# Editing an antibody Fv against a putative pterin-4-alpha-carbinolamine dehydratase

The target was a putative bacterial pterin-4-alpha-carbinolamine dehydratase.

Target sequence: MKPTKLNLQEIDLRMLELNTATDQSWQLQGDKLTATYKFSDFPQAFAFMTAVAIHAEKINHHPDWSNAYNKVSFSLSTHEIGGISNLDFVLAEEIRKLAEVFSCN

Starting Fv, numbered sequentially along each chain: VH: DVQLVESGGGLVQPGGSRKLSCSASGFTYDYYQAHWVRQAPEKGLEWVAYILQLSGTGYYADTVKGRFTISRDDPKNTLFLQMTSLRSEDTAMYYCVRFVPGPNGKIRAFWGQGTTLTVSS VL: DIVMTQATSSVPVTPGESVSISCRSSKSVLPSSGKTYLYWFLQRPGQSPQLLIYRVSKRASGVPDRFSGSGSGTAFTLTISRLEAEDVGVYYCMQQDLVILTFGAGTKLELK

Computed backbone of the complex, before any changes:
């Protein structure tokens, strides 16, 4: 799937659906889609990251992210278009679904 | 503490115009939904309008579409409702409300105290 | 267009009892997330509404556990166990379909 740059209204609607469906808030900071997920412990956070990594490889779209103990922070954007693309939201939606499988607080 | 304060109501003649304001203080959320909701005397709640945060696109209930315009001034953290061609059925308490995805995964809703619009000849 | 129906407009109640309030949607709205965006609000006399329940069954911050929500598809229920006198007021259900919000007409709980 090739990245498509989204206009402001498209981003608005995608953000609304994403944030209404999840207990964790996604934010738009500059050209980046950001969120932090908190898990019960480090093994749950790491297992979650492993699952995300497998999915990111399947769609050839990888997050900028970090982990501190039970927290996983995401900063999604699409370098080749200089902003937020449909792929950033595809990945964010999978992150949401995967977080529901692991003990996310 | 978060506080939403509506203003600009009062008595207006049918066919008249009025602009309502809602000022937010202590509100530091990056993402939220901003709506107007009204309540006619002794009636239930009616959703009126929603403004998208980035594009500023407004959505409206059928009962007000074409007559009302939602807008905002982000530096002033203020939401507006411009009303024209007012009718007696627009008489209501008007609330601004913000929905946020909250910390710890719980949604929060902040409501103002409301401002009363009376449309009467 | 969605219509939200609260068939009972008023319910006389006594503190300590359990009471249920029903809400029915004219059609099922199920976005791609698979979650129904169904809310319950309480408006106490002379006050602005307050959020009690979101996504059918999740309690908002600060809401006591005697409030619970349930349902699926087109039929939803708010249950108040061990009702307290301060629980009187008007209860509204609301469904969000993306950018469109639709309230029910309300169900008033009042002391016998």
């Amino acid at each position: 799937m090739k990245p498509t740059k989204l206009n402001l209204q498209e981003i608005d609607l995608r953000m609304l659906e994403l944030n209404t469906a999840t207990d964790q808030s996604w934010q738009l900071q500059g050209d980046k889609l950001t969120a932090t997920y908190k898990f019960s412990d480090f093994p749950q956070a790491f297992a979650f990251m492993t699952a995300v990594a497998i999915h990111a490889e399947k769609i050839n779209h990888h997050p900028d992210w970090s982990n501190a103990y039970n927290k996983v922070s995401f900063s999604l954007s699409t370098h080749e278009i200089g902003g937020i693309s449909n792929l950033d939201f595809v990945l964010a939606e999978e992150i949401r679904k995967l977080a529901e499988v692991f003990s996310c607080n | 503490d978060v506080q939403l304060v509506e203003s600009g109501g009062g008595l207006v003649q049918p066919g008249g115009s009025r602009k309502l304001s809602c000022s937010a203080s202590g509100f530091t959320y990056d993402y939220y939904q901003a709506h107007w909701v009204r309540q006619a005397p002794e009636k239930g709640l009616e959703w009126v309008a929603y403004i998208l945060q980035l594009s500023g696109t407004g959505y409206y209930a059928d009962t007000v579409k074409g007559r009302f315009t939602i807008s905002r001034d982000d530096p002033k953290n203020t939401l507006f409702l411009q009303m024209t061609s007012l009718r007696s059925e627009d008489t209501a308490m008007y609330y601004c409300v913000r929905f946020v995805p909250g910390p710890n995964g719980k949604i929060r809703a902040f409501w103002g105290q409301g401002t009363t619009l009376t449309v009467s000849s | 267009d969605i219509v939200m129906t609260q068939a009972t407009s008023s319910v006389p109640v006594t503190p300590g009892e359990s009471v249920s309030i029903s809400c029915r949607s004219s059609k099922s709205v199920l976005p791609s997330s698979g979650k129904t965006y169904l809310y319950w609000f309480l408006q106490r006399p002379g006050q602005s509404p307050q959020l009690l329940i979101y996504r059918v069954s999740k309690r908002a911050s600060g809401v006591p556990d005697r409030f619970s929500g349930s349902g699926s598809g087109t039929a939803f229920t708010l249950t108040i166990s061990r009702l307290e006198a301060e629980d009187v007021g008007v209860y509204y259900c609301m469904q969000q379909d993306l950018v469109i919000l639709t309230f029910g007409a309300g169900t008033k709980l009042e002391l016998k």

All structures and binding outcomes were computed, and none was measured.

## Trial 1: VH Ser55 to Thr

VH Ser55, in CDR-H2, lay against target Leu8 and Gln9 and hydrogen-bonded to target Asp12 through both backbone and side chain. Changing it to Thr was predicted to be harmless, and the starting design remained the current lead. Thr preserved these contacts, probably because it also carries a small hydroxyl-bearing side chain.

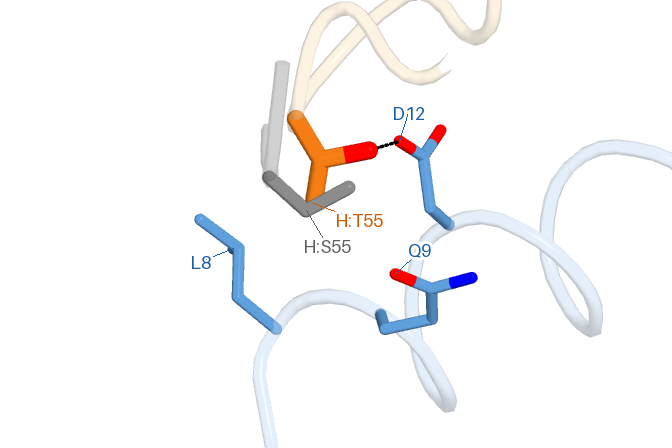
VH Ser55 (gray) to Thr (orange), with target Leu8, Gln9 and Asp12 (blue). These views use one predicted model apiece and draw its polar contacts as dashes; only those that persist from model to model count as bonds in the text.

## Trial 2: VH Tyr59 to Phe and VL Tyr37 to Arg

VH Tyr59 (CDR-H2) hydrogen-bonded to target Gln9, while VL Tyr37 (CDR-L1) rested on target Thr20 and Ala21. The calculation was indifferent to the pair, which was not kept. Phe lost steady contact, whereas Arg touched and hydrogen-bonded to target Thr20, suggesting that this site could accommodate a polar partner.

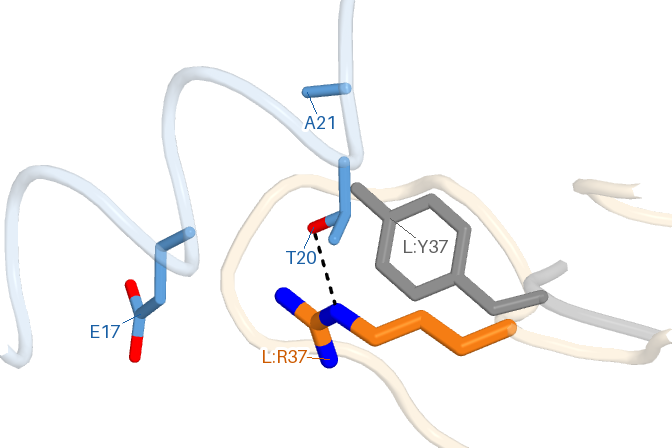
VL Tyr37 to Arg, with target Glu17, Thr20 and Ala21.

## Trial 3: VL Ser33 to Thr

VL Ser33, in CDR-L1, only grazed target Glu17 and Ala21. Thr left predicted binding about the same and was set aside. It sat more closely against target Ala21, but one extra methyl group was probably too small an addition to matter.

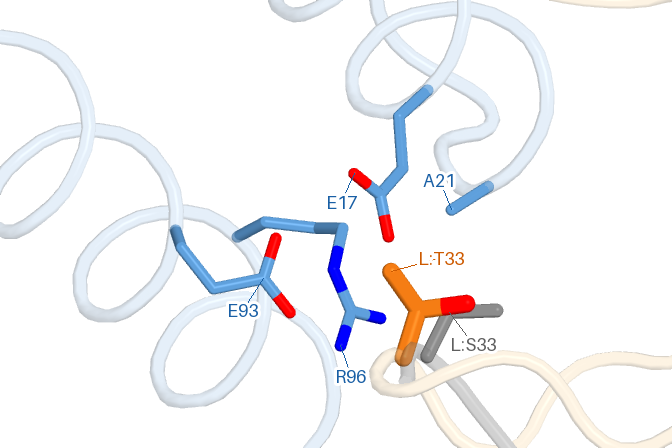
VL Ser33 to Thr, with target Glu17, Ala21, Glu93 and Arg96.

## Trial 4: VH Tyr31 to Leu and VH Ser55 to His

VH Tyr31 (CDR-H1) touched target Met15 and hydrogen-bonded to the target Leu16 backbone, while VH Ser55 bonded to target Asp12. Together, the edits were predicted to weaken binding and were dropped. The Fv adopted a different pose, with Leu against target Met15, His against target Leu8, and those hydrogen bonds gone. Either the missing hydroxyl at VH position 31 or the bulkier ring at VH position 55 could have contributed.

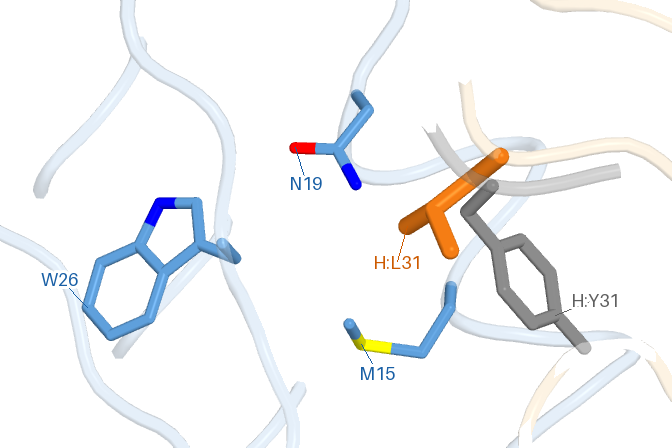
VH Tyr31 to Leu, with the old binder superimposed on the new pose beside target Met15, Asn19 and Trp26.

## Trial 5: VL Arg55 to Lys

In CDR-L2, VL Arg55 formed a salt bridge with target Asp23 and bonded to the target Ala21 backbone. Lys was neither favored nor disfavored by the calculation, so Arg stayed. The new side chain kept the salt bridge and bonded instead to the backbone of target Thr20 and Thr22, apparently an even exchange.

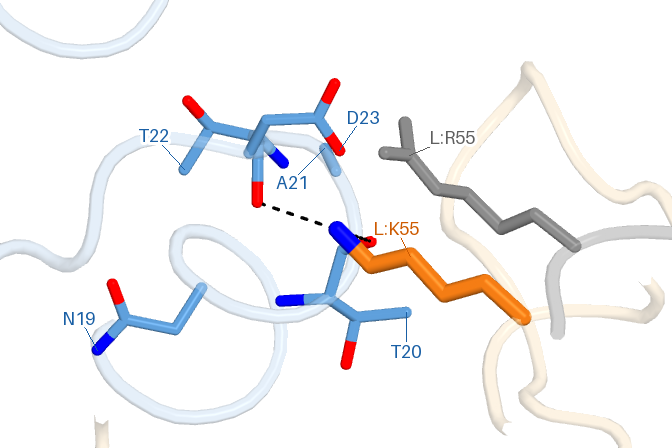
VL Arg55 to Lys, with target Asn19 through Asp23.

## Trial 6: VH Tyr31 to Arg

Arg replaced VH Tyr31, the partner of target Met15 and Leu16. The edit was predicted to be harmful and was discarded. Arg lay against target Gln27, abandoning both original contacts, and packing on target Ile11 and Ser25 was lost elsewhere. Like Leu, it probably could not reproduce Tyr's combination of a flat packing surface and a well-placed hydroxyl.

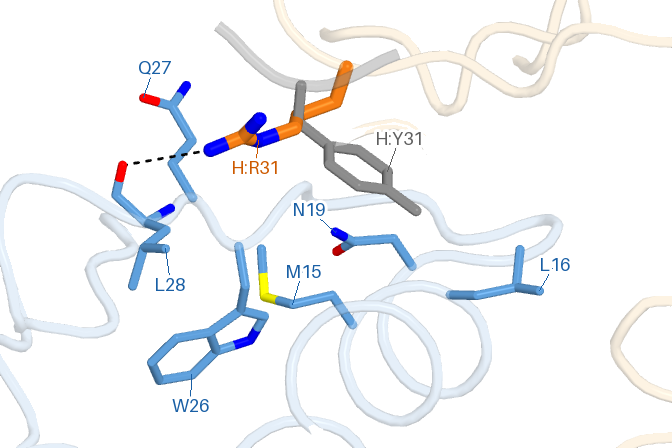
VH Tyr31 to Arg, with target residues including Met15, Leu16 and Gln27.

## Trial 7: VL Ser33 to Ala

This edit removed the hydroxyl of VL Ser33, which lay loosely beside target Glu17 and Ala21. It was predicted to be neutral and was not retained. Ala merely brushed target Ala21, Glu93 and Arg96, suggesting that neither side chain contributed much.

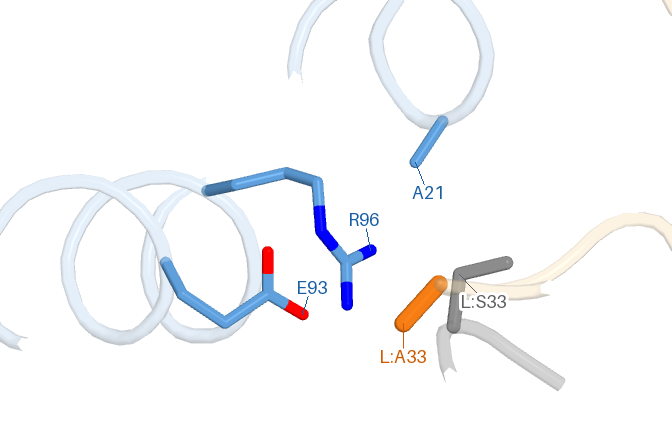
VL Ser33 to Ala, with target Ala21, Glu93 and Arg96.

## Trial 8: VH Tyr59 to Phe

VH Tyr59, hydrogen-bonded to target Gln9, was now changed to Phe alone. Predicted binding hardly moved, and the current lead stood. Phe again made no lasting contact, so the bond appeared dispensable, perhaps because water could satisfy the glutamine equally well.

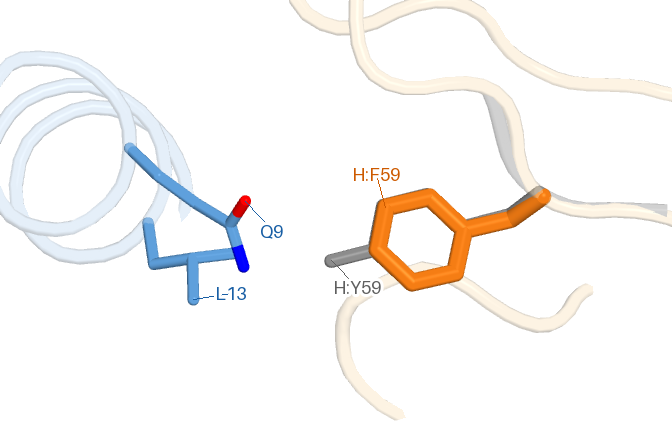
VH Tyr59 to Phe, with target Gln9 and Leu13.

## Trial 9: VL Leu98 to Phe

VL Leu98, in CDR-L3, made a hydrophobic contact with target Leu16. Phe was disfavored by the calculation, and Leu was retained. The ring met target Leu13 instead, and VH Tyr59 lost its bond to target Gln9. Since that bond had seemed dispensable, a poorer fit of the larger, flatter side chain against the target helix was the likelier cause.

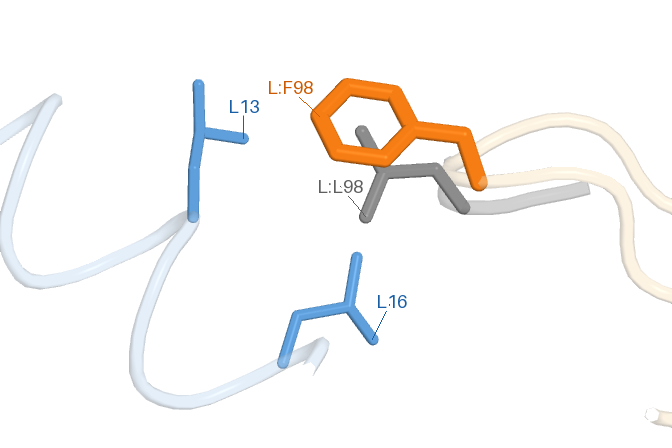
VL Leu98 to Phe, with target Leu13 and Leu16.

## Trial 10: VL Ser33 to Asn

VL Ser33, in marginal contact with target Glu17 and Ala21, was changed to Asn. The edit was predicted to be harmless but was not carried forward. Asn only skimmed target Glu17 and Arg96. Together with Thr and Ala, it pointed to a peripheral position tolerant of small side chains.

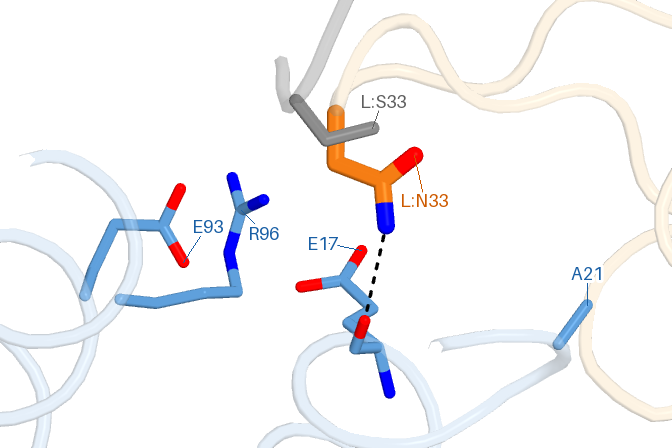
VL Ser33 to Asn, with target Glu17, Ala21, Glu93 and Arg96.

## Trial 11: VH Lys106 to Gly

VH Lys106, in CDR-H3, scarcely reached target Asp23 despite their opposite charges. Gly was predicted to strengthen binding, and this design became the current lead. Gly took over from VH Gly105 a backbone-to-backbone hydrogen bond with target Asp23. VL Tyr54 also gained a bond to that aspartate, and VL Arg55 bonded to the backbone of target Thr20 and Thr22. Glycine's small size and backbone freedom may have let the Fv settle better around this target loop.

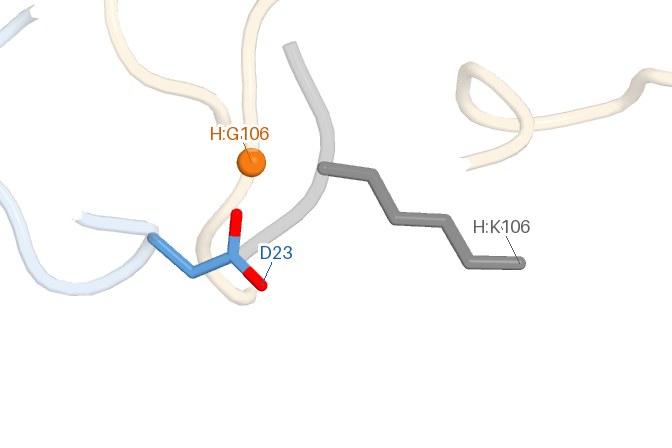
VH Lys106 to Gly, with target Asp23.

## Trial 12: VL Tyr37 to Leu

VL Tyr37 lay across target Thr20 and Ala21. The calculation favored Leu, which joined VH Gly106 in the current lead. Leu touched only target Thr20, while VH Thr57 gained contact with target Gln9. A compact nonpolar side chain may have fitted better than Tyr or Arg, although the contacts did not clearly explain the gain.

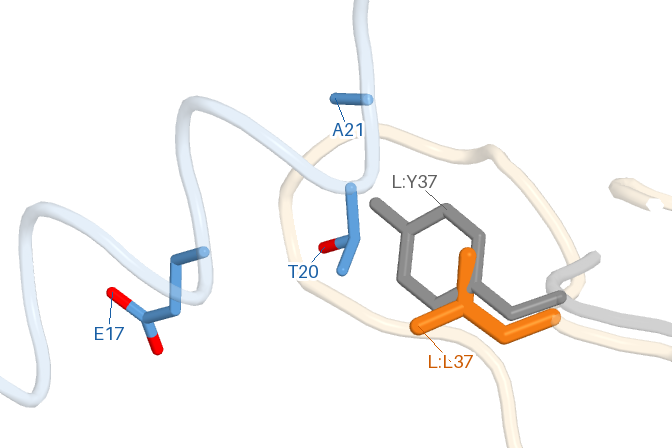
VL Tyr37 to Leu, with target Glu17, Thr20 and Ala21.

## Trial 13: VH Pro103 to Ala and VH Ile107 to Tyr

Neither VH Pro103 nor VH Ile107, both in CDR-H3, touched the target consistently. The paired edits were predicted to be helpful, and both entered the current lead. Ala made no steady contact, but Tyr covered target Thr20 and Ala21. VH Gln33 gained a hydrogen bond to target Thr20, VH Pro101 met target Asn19, and the VL Ser33 backbone bonded to target Arg96. Losses included the bond from VH Gly106 to target Asp23. The aromatic ring plausibly filled space beside the target loop, but removing proline could also have relaxed CDR-H3, and neither edit was tested alone.

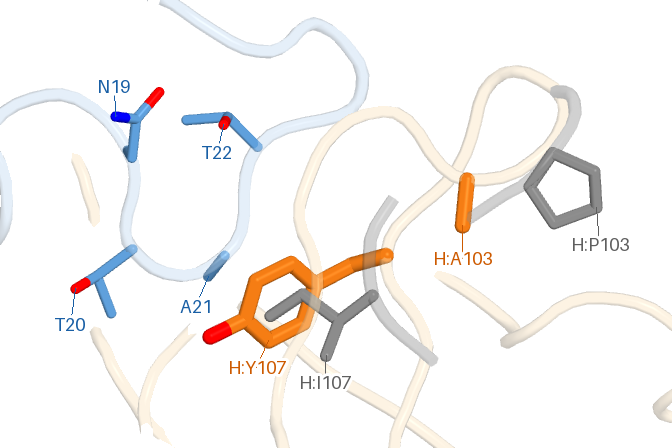
VH Pro103 to Ala and VH Ile107 to Tyr, with target Asn19 through Thr22.

## Trial 14: VH Ser55 to Thr

In the current lead, VH Ser55 still touched target Leu8 and Gln9 and bonded to target Asp12. Thr again made little predicted difference and was not adopted. It kept the bonds to target Asp12 and added one to target Gln9, suggesting that either small hydroxyl residue sufficed.

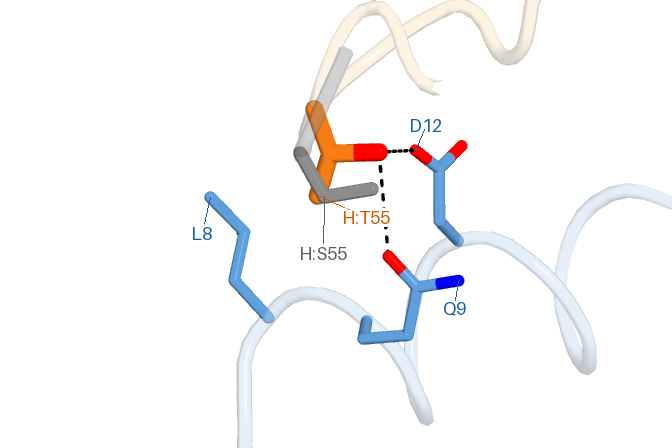
VH Ser55 to Thr, with target Leu8, Gln9 and Asp12.

## Trial 15: VH Tyr59 to Trp and VL Lys35 to Tyr

VH Tyr59 bonded to target Gln9. VL Lys35 (CDR-L1) bonded to the backbone of target Glu17, Leu18 and Thr20, and touched target Thr22 and the like-charged Arg96. The pair was predicted to weaken binding and was rejected. Trp found no stable partner. Tyr lay against target Thr22, Arg96 and Glu100 and bonded to the last, but lacked the backbone bonds. Their loss may have outweighed any relief of charge repulsion, though the bulky Trp could also have been responsible.

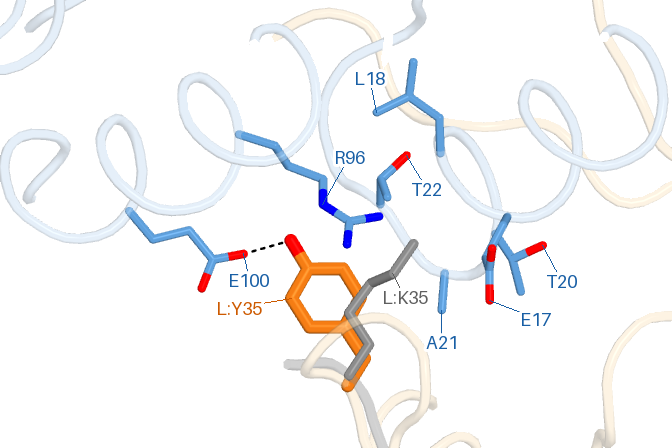
VL Lys35 to Tyr, with target residues including Glu17, Leu18, Thr20, Arg96 and Glu100.

## The final design

The best design carried VH Pro103 to Ala, VH Lys106 to Gly, VH Ile107 to Tyr and VL Tyr37 to Leu. The calculation strongly favored it over the start, and its interface was predicted with confidence.

Final sequence: VH: DVQLVESGGGLVQPGGSRKLSCSASGFTYDYYQAHWVRQAPEKGLEWVAYILQLSGTGYYADTVKGRFTISRDDPKNTLFLQMTSLRSEDTAMYYCVRFVPGANGGYRAFWGQGTTLTVSS VL: DIVMTQATSSVPVTPGESVSISCRSSKSVLPSSGKTLLYWFLQRPGQSPQLLIYRVSKRASGVPDRFSGSGSGTAFTLTISRLEAEDVGVYYCMQQDLVILTFGAGTKLELK

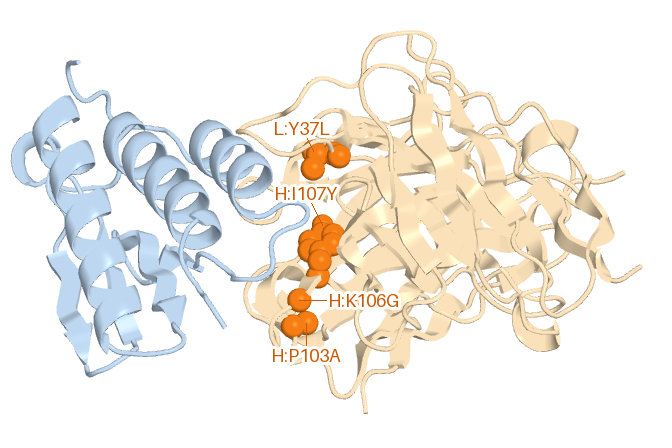
The final complex, with the target pale blue, the binder pale orange and the changed side chains as orange spheres.

## What the predictions favored

Along the target helix from Leu8 to Asn19, the predictions favored keeping the original chemistry: Tyr at VH 31 beside target Met15, Ser or Thr at VH 55 joining the CDR-H2 backbone around target Asp12, and Leu at VL 98 against target Leu16. The gains came beside the target loop from Thr20 to Asp23, with Gly at VH 106, compact Leu at VL 37, and aromatic Tyr at VH 107 paired with Ala at VH 103. VL 55 accepted Arg or Lys, VL 33 several small residues, and VH 59 Tyr or Phe.

The edits to avoid were Arg at VH 31, Phe at VL 98, and two pairs: Leu at VH 31 with His at VH 55, and Trp at VH 59 with Tyr at VL 35. Overall, the predictions favored refining the fit around the target loop while preserving the packing and central hydrogen bonds along its helix.